# Fitting a nanobody to Immunity protein 26

A tryptophan, followed along its strand by a tyrosine and two aspartates, marks this site on Immunity protein 26 from Bacillota.

Target: MAKIIKYKIGDLFIVPLVDNLKGVGRVLNKNEDTILIELYKMKPITNILEFDYESVSNEKPIVIHWCYDDGIKKGIWEVFDNKPVLEEIEMPYFWYDDSGYKKYFISKGEWSSYRIKEDSIEIAKEDTNKYEPYGIGNEISERNRYIRRLCEKGLIN

Starting nanobody: QVQLQESGGGLVQAGGSLRLSCAASGSIVDLDGMGWYRQAPGKQRELVAVIRRSSTKYADSVKGRFTISRDNAKNTVYLQMDSLRPEDTAVYYCNALMDEDNAKFYWGQGTQVTVSS

Here is the predicted structure of the unmutated complex.
Amino acid sequence: MAKIIKYKIGDLFIVPLVDNLKGVGRVLNKNEDTILIELYKMKPITNILEFDYESVSNEKPIVIHWCYDDGIKKGIWEVFDNKPVLEEIEMPYFWYDDSGYKKYFISKGEWSSYRIKEDSIEIAKEDTNKYEPYGIGNEISERNRYIRRLCEKGLIN
Amino acid sequence: QVQLQESGGGLVQAGGSLRLSCAASGSIVDLDGMGWYRQAPGKQRELVAVIRRSSTKYADSVKGRFTISRDNAKNTVYLQMDSLRPEDTAVYYCNALMDEDNAKFYWGQGTQVTVSS
Repeated sequence: MAKIIKYKIGDLFIVPLVDNLKGVGRVLNKNEDTILIELYKMKPITNILEFDYESVSNEKPIVIHWCYDDGIKKGIWEVFDNKPVLEEIEMPYFWYDDSGYKKYFISKGEWSSYRIKEDSIEIAKEDTNKYEPYGIGNEISERNRYIRRLCEKGLIN
Repeated sequence: QVQLQESGGGLVQAGGSLRLSCAASGSIVDLDGMGWYRQAPGKQRELVAVIRRSSTKYADSVKGRFTISRDNAKNTVYLQMDSLRPEDTAVYYCNALMDEDNAKFYWGQGTQVTVSS
């Protein structure tokens, strides 16, 4: 039995990581069943009361990415607060591989956009590691991405 | 690697209908979405319709006339094209996007749709 949890732009949510450690994300935008999230660059915490929004939110988020909203709707990412999104979001580029051209690109558009090629910039294959992949994540893949990025920054093992 | 096989194109009179099919095979477990693009002579390839898990999107020029659908058991996407017009004449390409870990767009070889007046 699945209960549908409602949410809104600006909601802060808990991302369970490893060993009862937690990270925090925020809903930046919404498009149907997908959400744009930011995941904060932070040392993971064991108790949400340790979370200090002001100190964490002043740094650039470690991830900005589109994903399905299932993590929130299913209660896996527990919402615990709201910080309205009043700022303009500086979107990162996302990389993709186009099999027809055998070339690599970055774009800020959604993959379903009519205009994906209009805003795409060709890049070298080796430069794809500088960007998150173009596509829609889910609660599992975004958690794994968050763990990887935190590990790369030495914030977890 | 994903292979896409289109079928269902052909010649049809204006006002008629066609149904395009695109079957996906290969390493398809991680497909995120599928869709259709088209390219008329002298024009850029443009999105026609896309279907993801629970959502669809259409180009304005085909809304109300075209319907995209997906049969997950067959890994096949369909494009039902009704009330066809001469300006719908194009090569129609199936497209698939792997999930975010692969970030790869795959294309079929295309199927010609020609709408005569």

All structures and binding effects here are computed, not measured. Numbering runs sequentially along each chain, without an antibody scheme. Each variant mutates the baseline, the best binder so far, and its mutations carry forward only if predicted affinity rises. Residues belong to the binder unless marked as the target's.

## 1. M34I/D101Y

Neither M34 in CDR1 nor D101 in CDR3 steadily contacts the target. What does replacing them do?

Result: Predicted affinity holds level. I34 stays out of contact and Y101 only grazes target S141, while S54 loses its hydrogen bond to target D33.

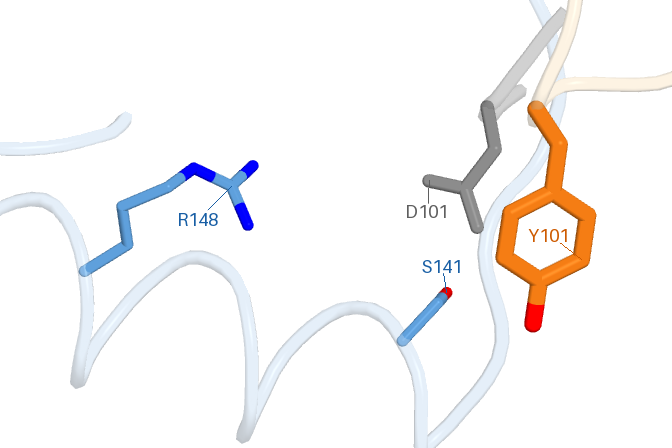
D101Y near target S141 and R148, with the old side chain gray, the new one orange and target residues blue. Dashes in these pictures mark polar contacts in a single prediction; the text goes by what most predictions agree on, which may be fewer bonds.

## 2. L97I/Y106T

In CDR3, L97 brushes target G135 and Y106 brushes target S99. How do two beta-branched replacements fare?

Result: Predicted affinity falls steeply, and the binder cannot be placed reliably. Such faint contacts do not explain this; perhaps the original residues support the loop's shape.

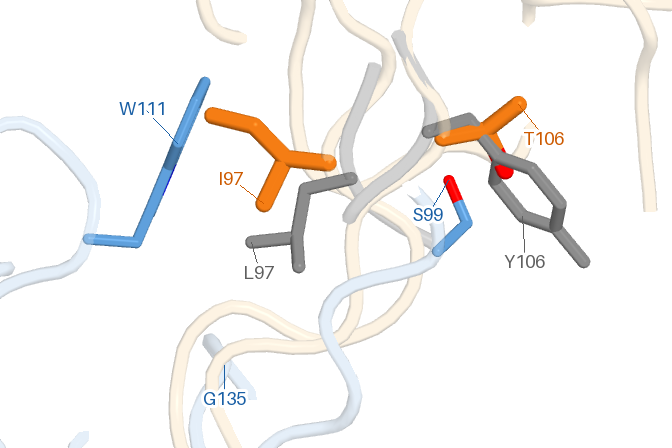
L97I/Y106T laid onto the baseline's pose, near target S99, W111 and G135.

## 3. S55I/A103P

S55 in CDR2 hydrogen-bonds to target E32. A103 in CDR3 rests against target W95 and P133 and pairs backbones with target D97. What follows from these mutations?

Result: Predicted affinity rises, giving a new baseline. I55 lies against target E32 and D33, while P103 keeps alanine's contacts and adds target Y96 and Y134. Proline plausibly fills this aromatic patch and stiffens the loop, though either mutation could be responsible.

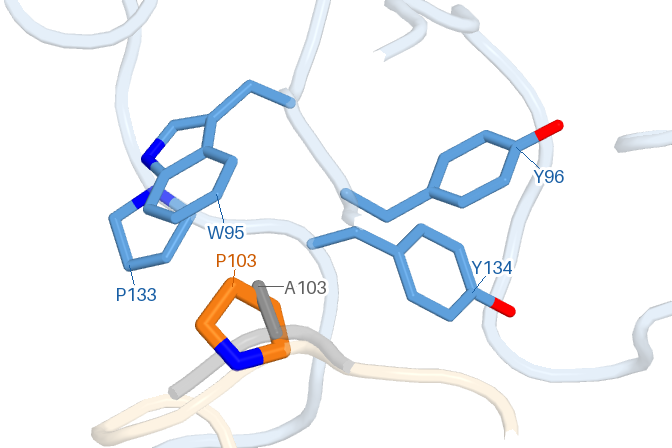
A103P among target W95, Y96, P133 and Y134.

## 4. D32M/K104G

D32 in CDR1 hydrogen-bonds to target Y68, and K104 in CDR3 forms a salt bridge with target D97. What happens without these charges?

Result: Predicted affinity falls. M32 has no steady partner and G104 scarcely reaches target D97. Either lost interaction may matter, as may glycine's flexibility.

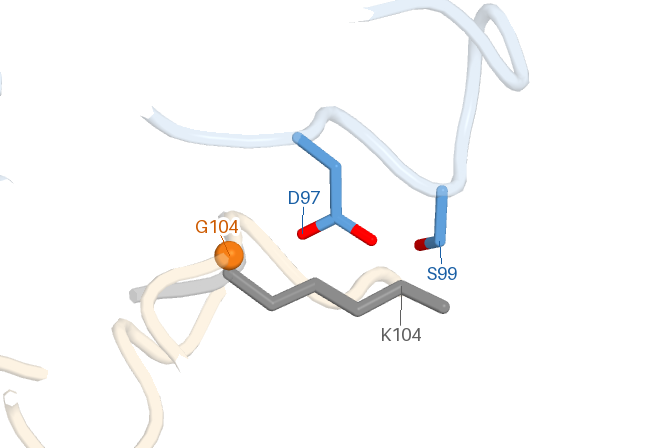
K104G beside target D97 and S99.

## 5. G33S/E100D

G33 in CDR1 makes no steady contact, and E100 in CDR3 now only skims target P133, S141 and R145. What comes of enlarging one and shortening the other?

Result: The variant becomes the baseline as predicted affinity rises. D100 nestles against target H65, P133 and G135 through G137, hydrogen-bonds to target S141 and bridges to target R145, despite nearby target E142. The shorter acid may seat better, but S33, still without contacts, could help indirectly.

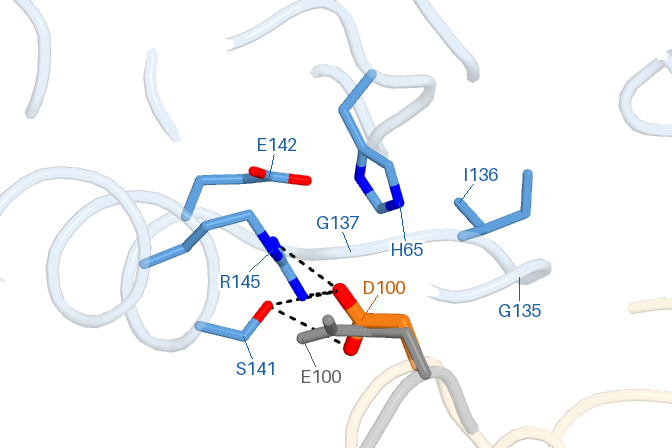
E100D with target H65, S141, E142 and R145.

## 6. P103A/F105D

P103 occupies the aromatic patch. F105 in CDR3 contacts target Y96, D98, I116 and Y134, pairing backbones with target D97 and S99. How do alanine and aspartate compare?

Result: Predicted affinity falls sharply, leaving no dependable pose. Since the starting design accommodates A103, the likelier cause is a charge replacing the ring beside acidic target D98.

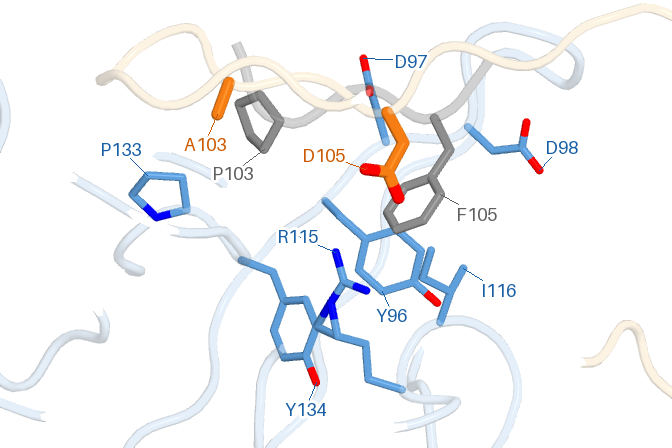
P103A/F105D near target Y96, D98, I116 and Y134.

## 7. L97F/D100S

L97 now leans on target Y134, and D100 holds its network around target S141 and R145. What do phenylalanine and serine change?

Result: Predicted affinity is about the same. F97 contacts target Y134 and G135, while S100 retains only target G135. Either the aspartate's network is dispensable or the larger ring compensates.

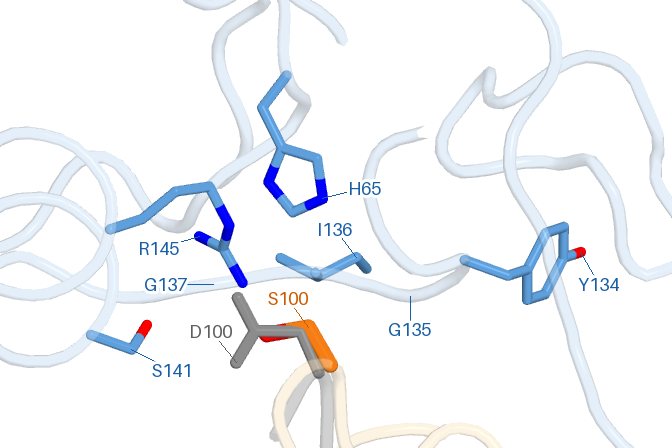
D100S near target G135, S141 and R145.

## 8. D32I/R52E

D32 bonds to target Y68. R52 in CDR2 bridges to target D33 and touches target Y68 and W111. What if one charge is removed and the other reversed?

Result: Little happens to predicted affinity. I32 grazes target I136, and E52 keeps only target W111. New salt bridges from D101 to target R145 and R148 may offset the losses.

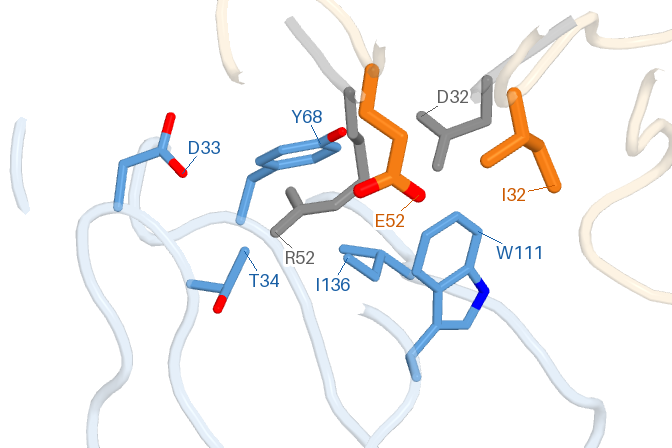
D32I/R52E with target D33, Y68, W111 and I136.

## 9. P103G/K104T

P103 sits against the target's aromatic rings, and K104 pairs with the charge of target D97. How do glycine and threonine perform?

Result: There is a large fall in predicted affinity. G103 keeps only its backbone bond, and T104 trades the salt bridge for a hydrogen bond. Lost packing, lost charge pairing and a looser loop may all contribute.

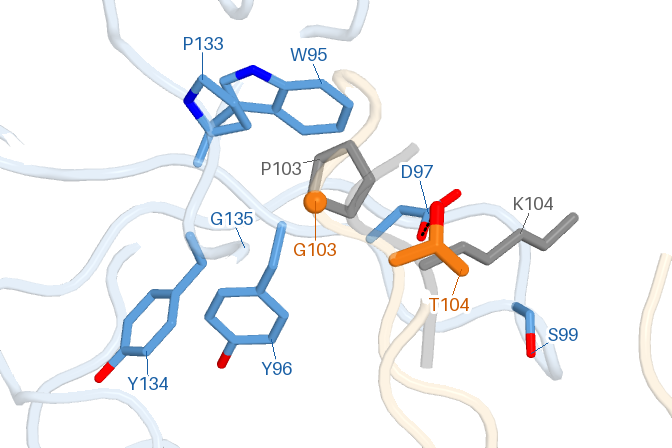
P103G/K104T beside target W95, Y96, D97 and Y134.

## 10. D100G/F105E

D100 bridges to target R145, while F105 lies against target Y96, I116 and Y134. What is the effect of moving the acid to position 105?

Result: Predicted affinity falls. G100 makes only faint contacts. E105 keeps the backbone bonds and bridges to target K117, but loses the ring's packing and sits near like-charged target D98, probably a poor exchange. K104 also loses its salt bridge.

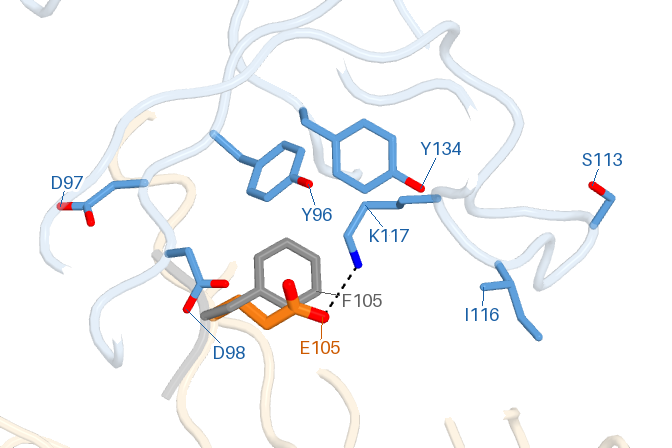
F105E near target Y96, D98 and K117.

## 11. D101E/P103S

D101 lightly touches target S141 and R145, and P103 fills the aromatic patch. What do a longer acid and a hydroxyl bring?

Result: A fall in predicted affinity follows, although E101 bridges to target R148 and S103 hydrogen-bonds to the backbone of target Y134. Serine no longer packs against that tyrosine, suggesting that polar bonds cannot replace proline's fit.

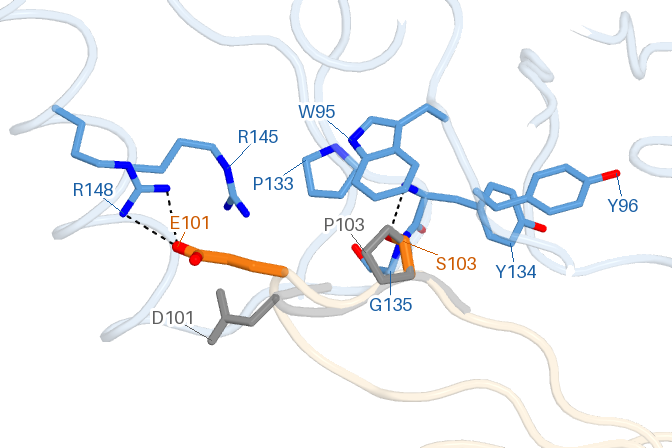
D101E/P103S with target W95, Y134 and R148.

## 12. M98S/N102Y

M98 and N102, both in CDR3, lack steady target contacts. Does changing them matter?

Result: Predicted affinity rises, and both mutations join the baseline. S98 remains out of contact, but Y102 lies against target W95 and D97 and hydrogen-bonds to target D97 and Y104. A ring bearing a hydroxyl seems suited to this mixed surface, though its effect is not isolated.

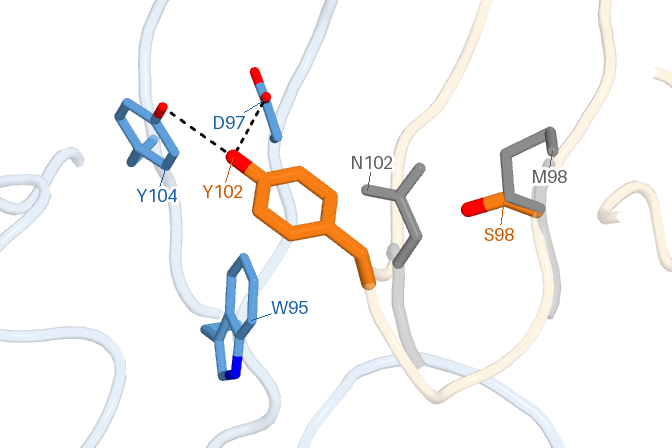
M98S/N102Y with target W95, D97 and Y104.

## 13. L97N/F105M

In this baseline, L97 touches target W111, and F105 touches target Y96, Y114 and Y134. How do an amide and a flexible chain serve?

Result: Predicted affinity falls. N97 still meets target W111, but S33, V50 and R52 lose it. M105 contacts target Y96 and D98, giving up the other two tyrosines. Thinner packing on the target's aromatics is a plausible cause.

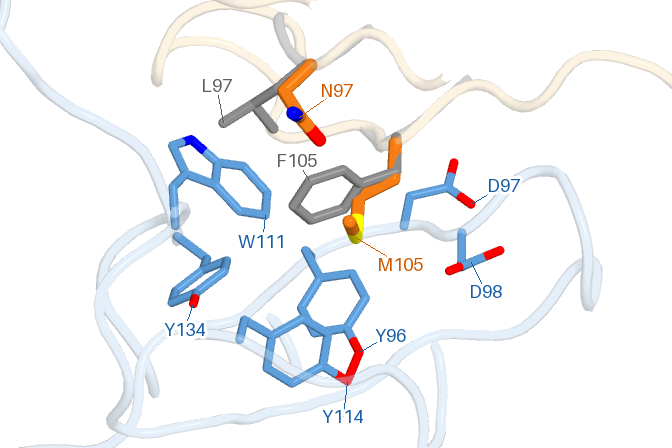
L97N/F105M near target Y96, W111, Y114 and Y134.

## 14. V50K/F105Y

V50 in CDR2 rests on target W111, and F105 sits among three target tyrosines. What does adding a charge and a hydroxyl do?

Result: Predicted affinity falls, and the binder docks differently. K50 grazes target D33 and Y68, while Y105 pairs backbones with target Y134 instead of target D97 and S99. Either polar group might disfavor the earlier arrangement.

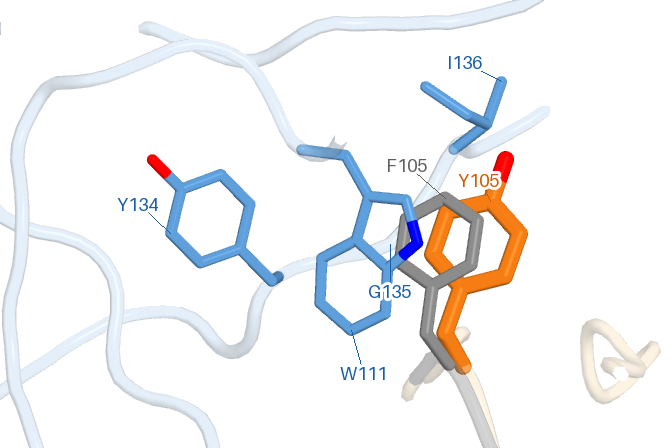
F105Y near target W111, Y134, G135 and I136, with the old binder laid onto the new pose.

## 15. D32E/D101Y

D32 touches and hydrogen-bonds to target Y68, while D101 skims target S141. What difference do larger side chains make?

Result: Predicted affinity stays roughly unchanged. E32 reproduces the aspartate's contacts and Y101 finds no steady partner, consistent with two tolerant positions.

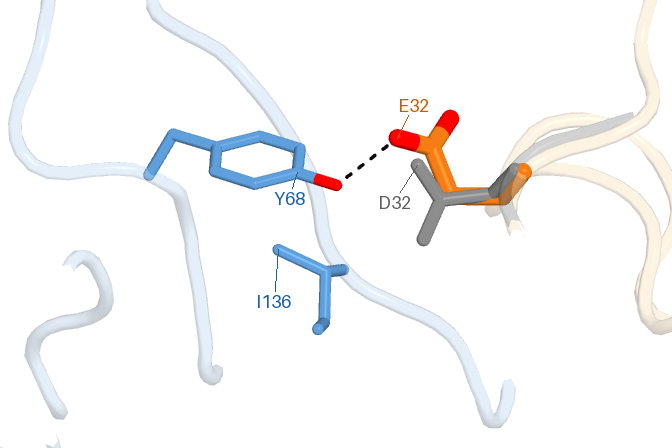
D32E beside target Y68 and I136.

## 16. R52Y/Y102R

R52 engages target D33, Y68 and W111, and Y102 engages target W95, D97 and Y104. What if they swap side chains?

Result: Predicted affinity falls a long way. Y52 contacts target W111 and I136, while R102 merely brushes target W95. Variant 8 tolerates losing R52, which hints at position 102, although tyrosine at 52 may carry its own cost.

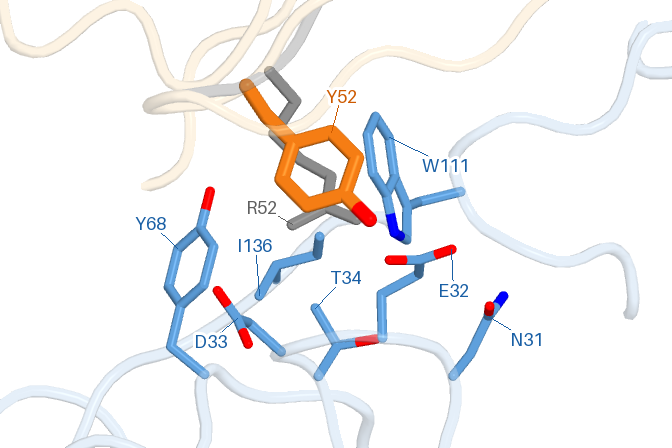
R52Y among target D33, Y68, W111 and I136.

## 17. R53M/Y106N

R53 in CDR2 bridges to target D33 and D70 and leans on target Y68. Y106 hardly reaches target S99. How does this pair of mutations fare?

Result: The fall in predicted affinity is large. M53 touches target D33 and Y68 without either salt bridge, and N106 remains peripheral. Lost charge pairing is a likely reason, but variant 2 also replaces Y106 and falls steeply.

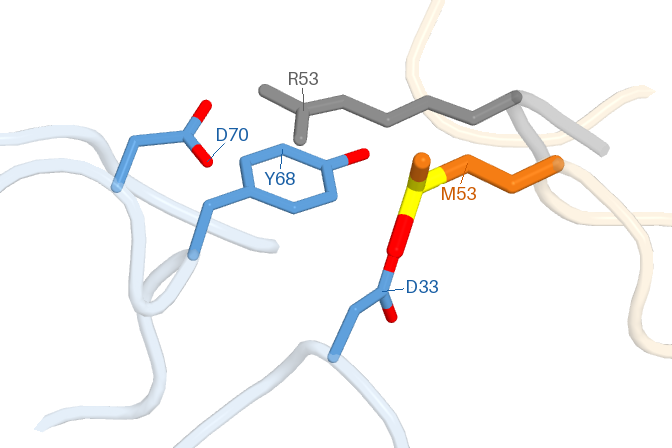
R53M with target D33, Y68 and D70.

## 18. D100E/F105W

D100 bonds to target S141 and R145, and F105 contacts target Y96, Y114 and Y134. What happens when each grows but keeps its chemistry?

Result: Predicted affinity falls. E100 preserves the aspartate's bonds and packing, whereas W105 exchanges target Y114 and Y134 for target D98 and I116. The bigger ring may fit less well, though the longer acid could share responsibility.

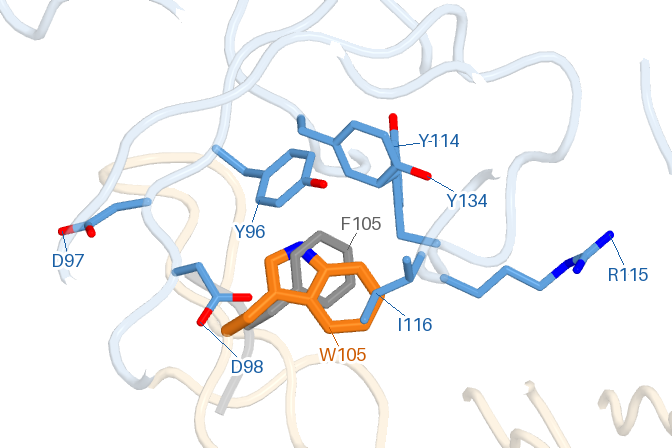
F105W near target Y96, D98, Y114, I116 and Y134.

## What this target wants

The best design is variant 12, carrying G33S/S55I/M98S/E100D/N102Y/A103P, with predicted affinity far above the start.

Final nanobody: QVQLQESGGGLVQAGGSLRLSCAASGSIVDLDSMGWYRQAPGKQRELVAVIRRSITKYADSVKGRFTISRDNAKNTVYLQMDSLRPEDTAVYYCNALSDDDYPKFYWGQGTQVTVSS

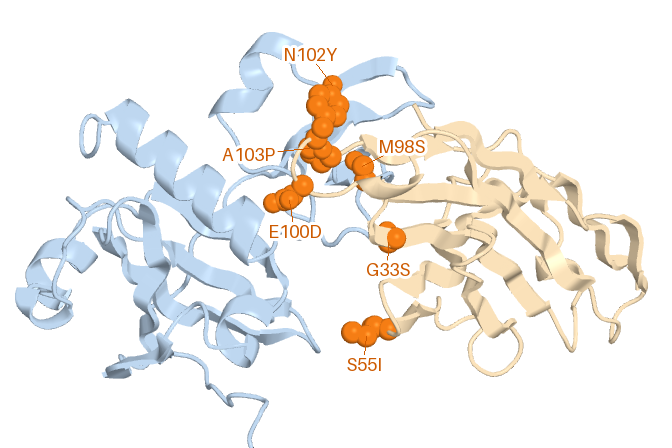
The final complex, with the target pale blue, the binder pale orange and side chains that differ from the start as orange spheres.

The predictions favor a CDR3 that pairs backbones with target D97 and S99 and covers the neighboring aromatics. That means tyrosine at binder position 102, proline at 103, lysine at 104 facing target D97, and phenylalanine at 105. Aspartate suits 100, although serine passes alongside L97F. In CDR2, they favor arginine at 53 facing target D33 and D70, with nonpolar side chains at 50 and 55. Binder positions 32 and 101 appear more permissive.

The predictions discourage glycine or serine at 103, any tested replacement of F105, arginine at 102, and small polar residues at 106. Because every variant carries two mutations, these preferences for single positions remain inferences.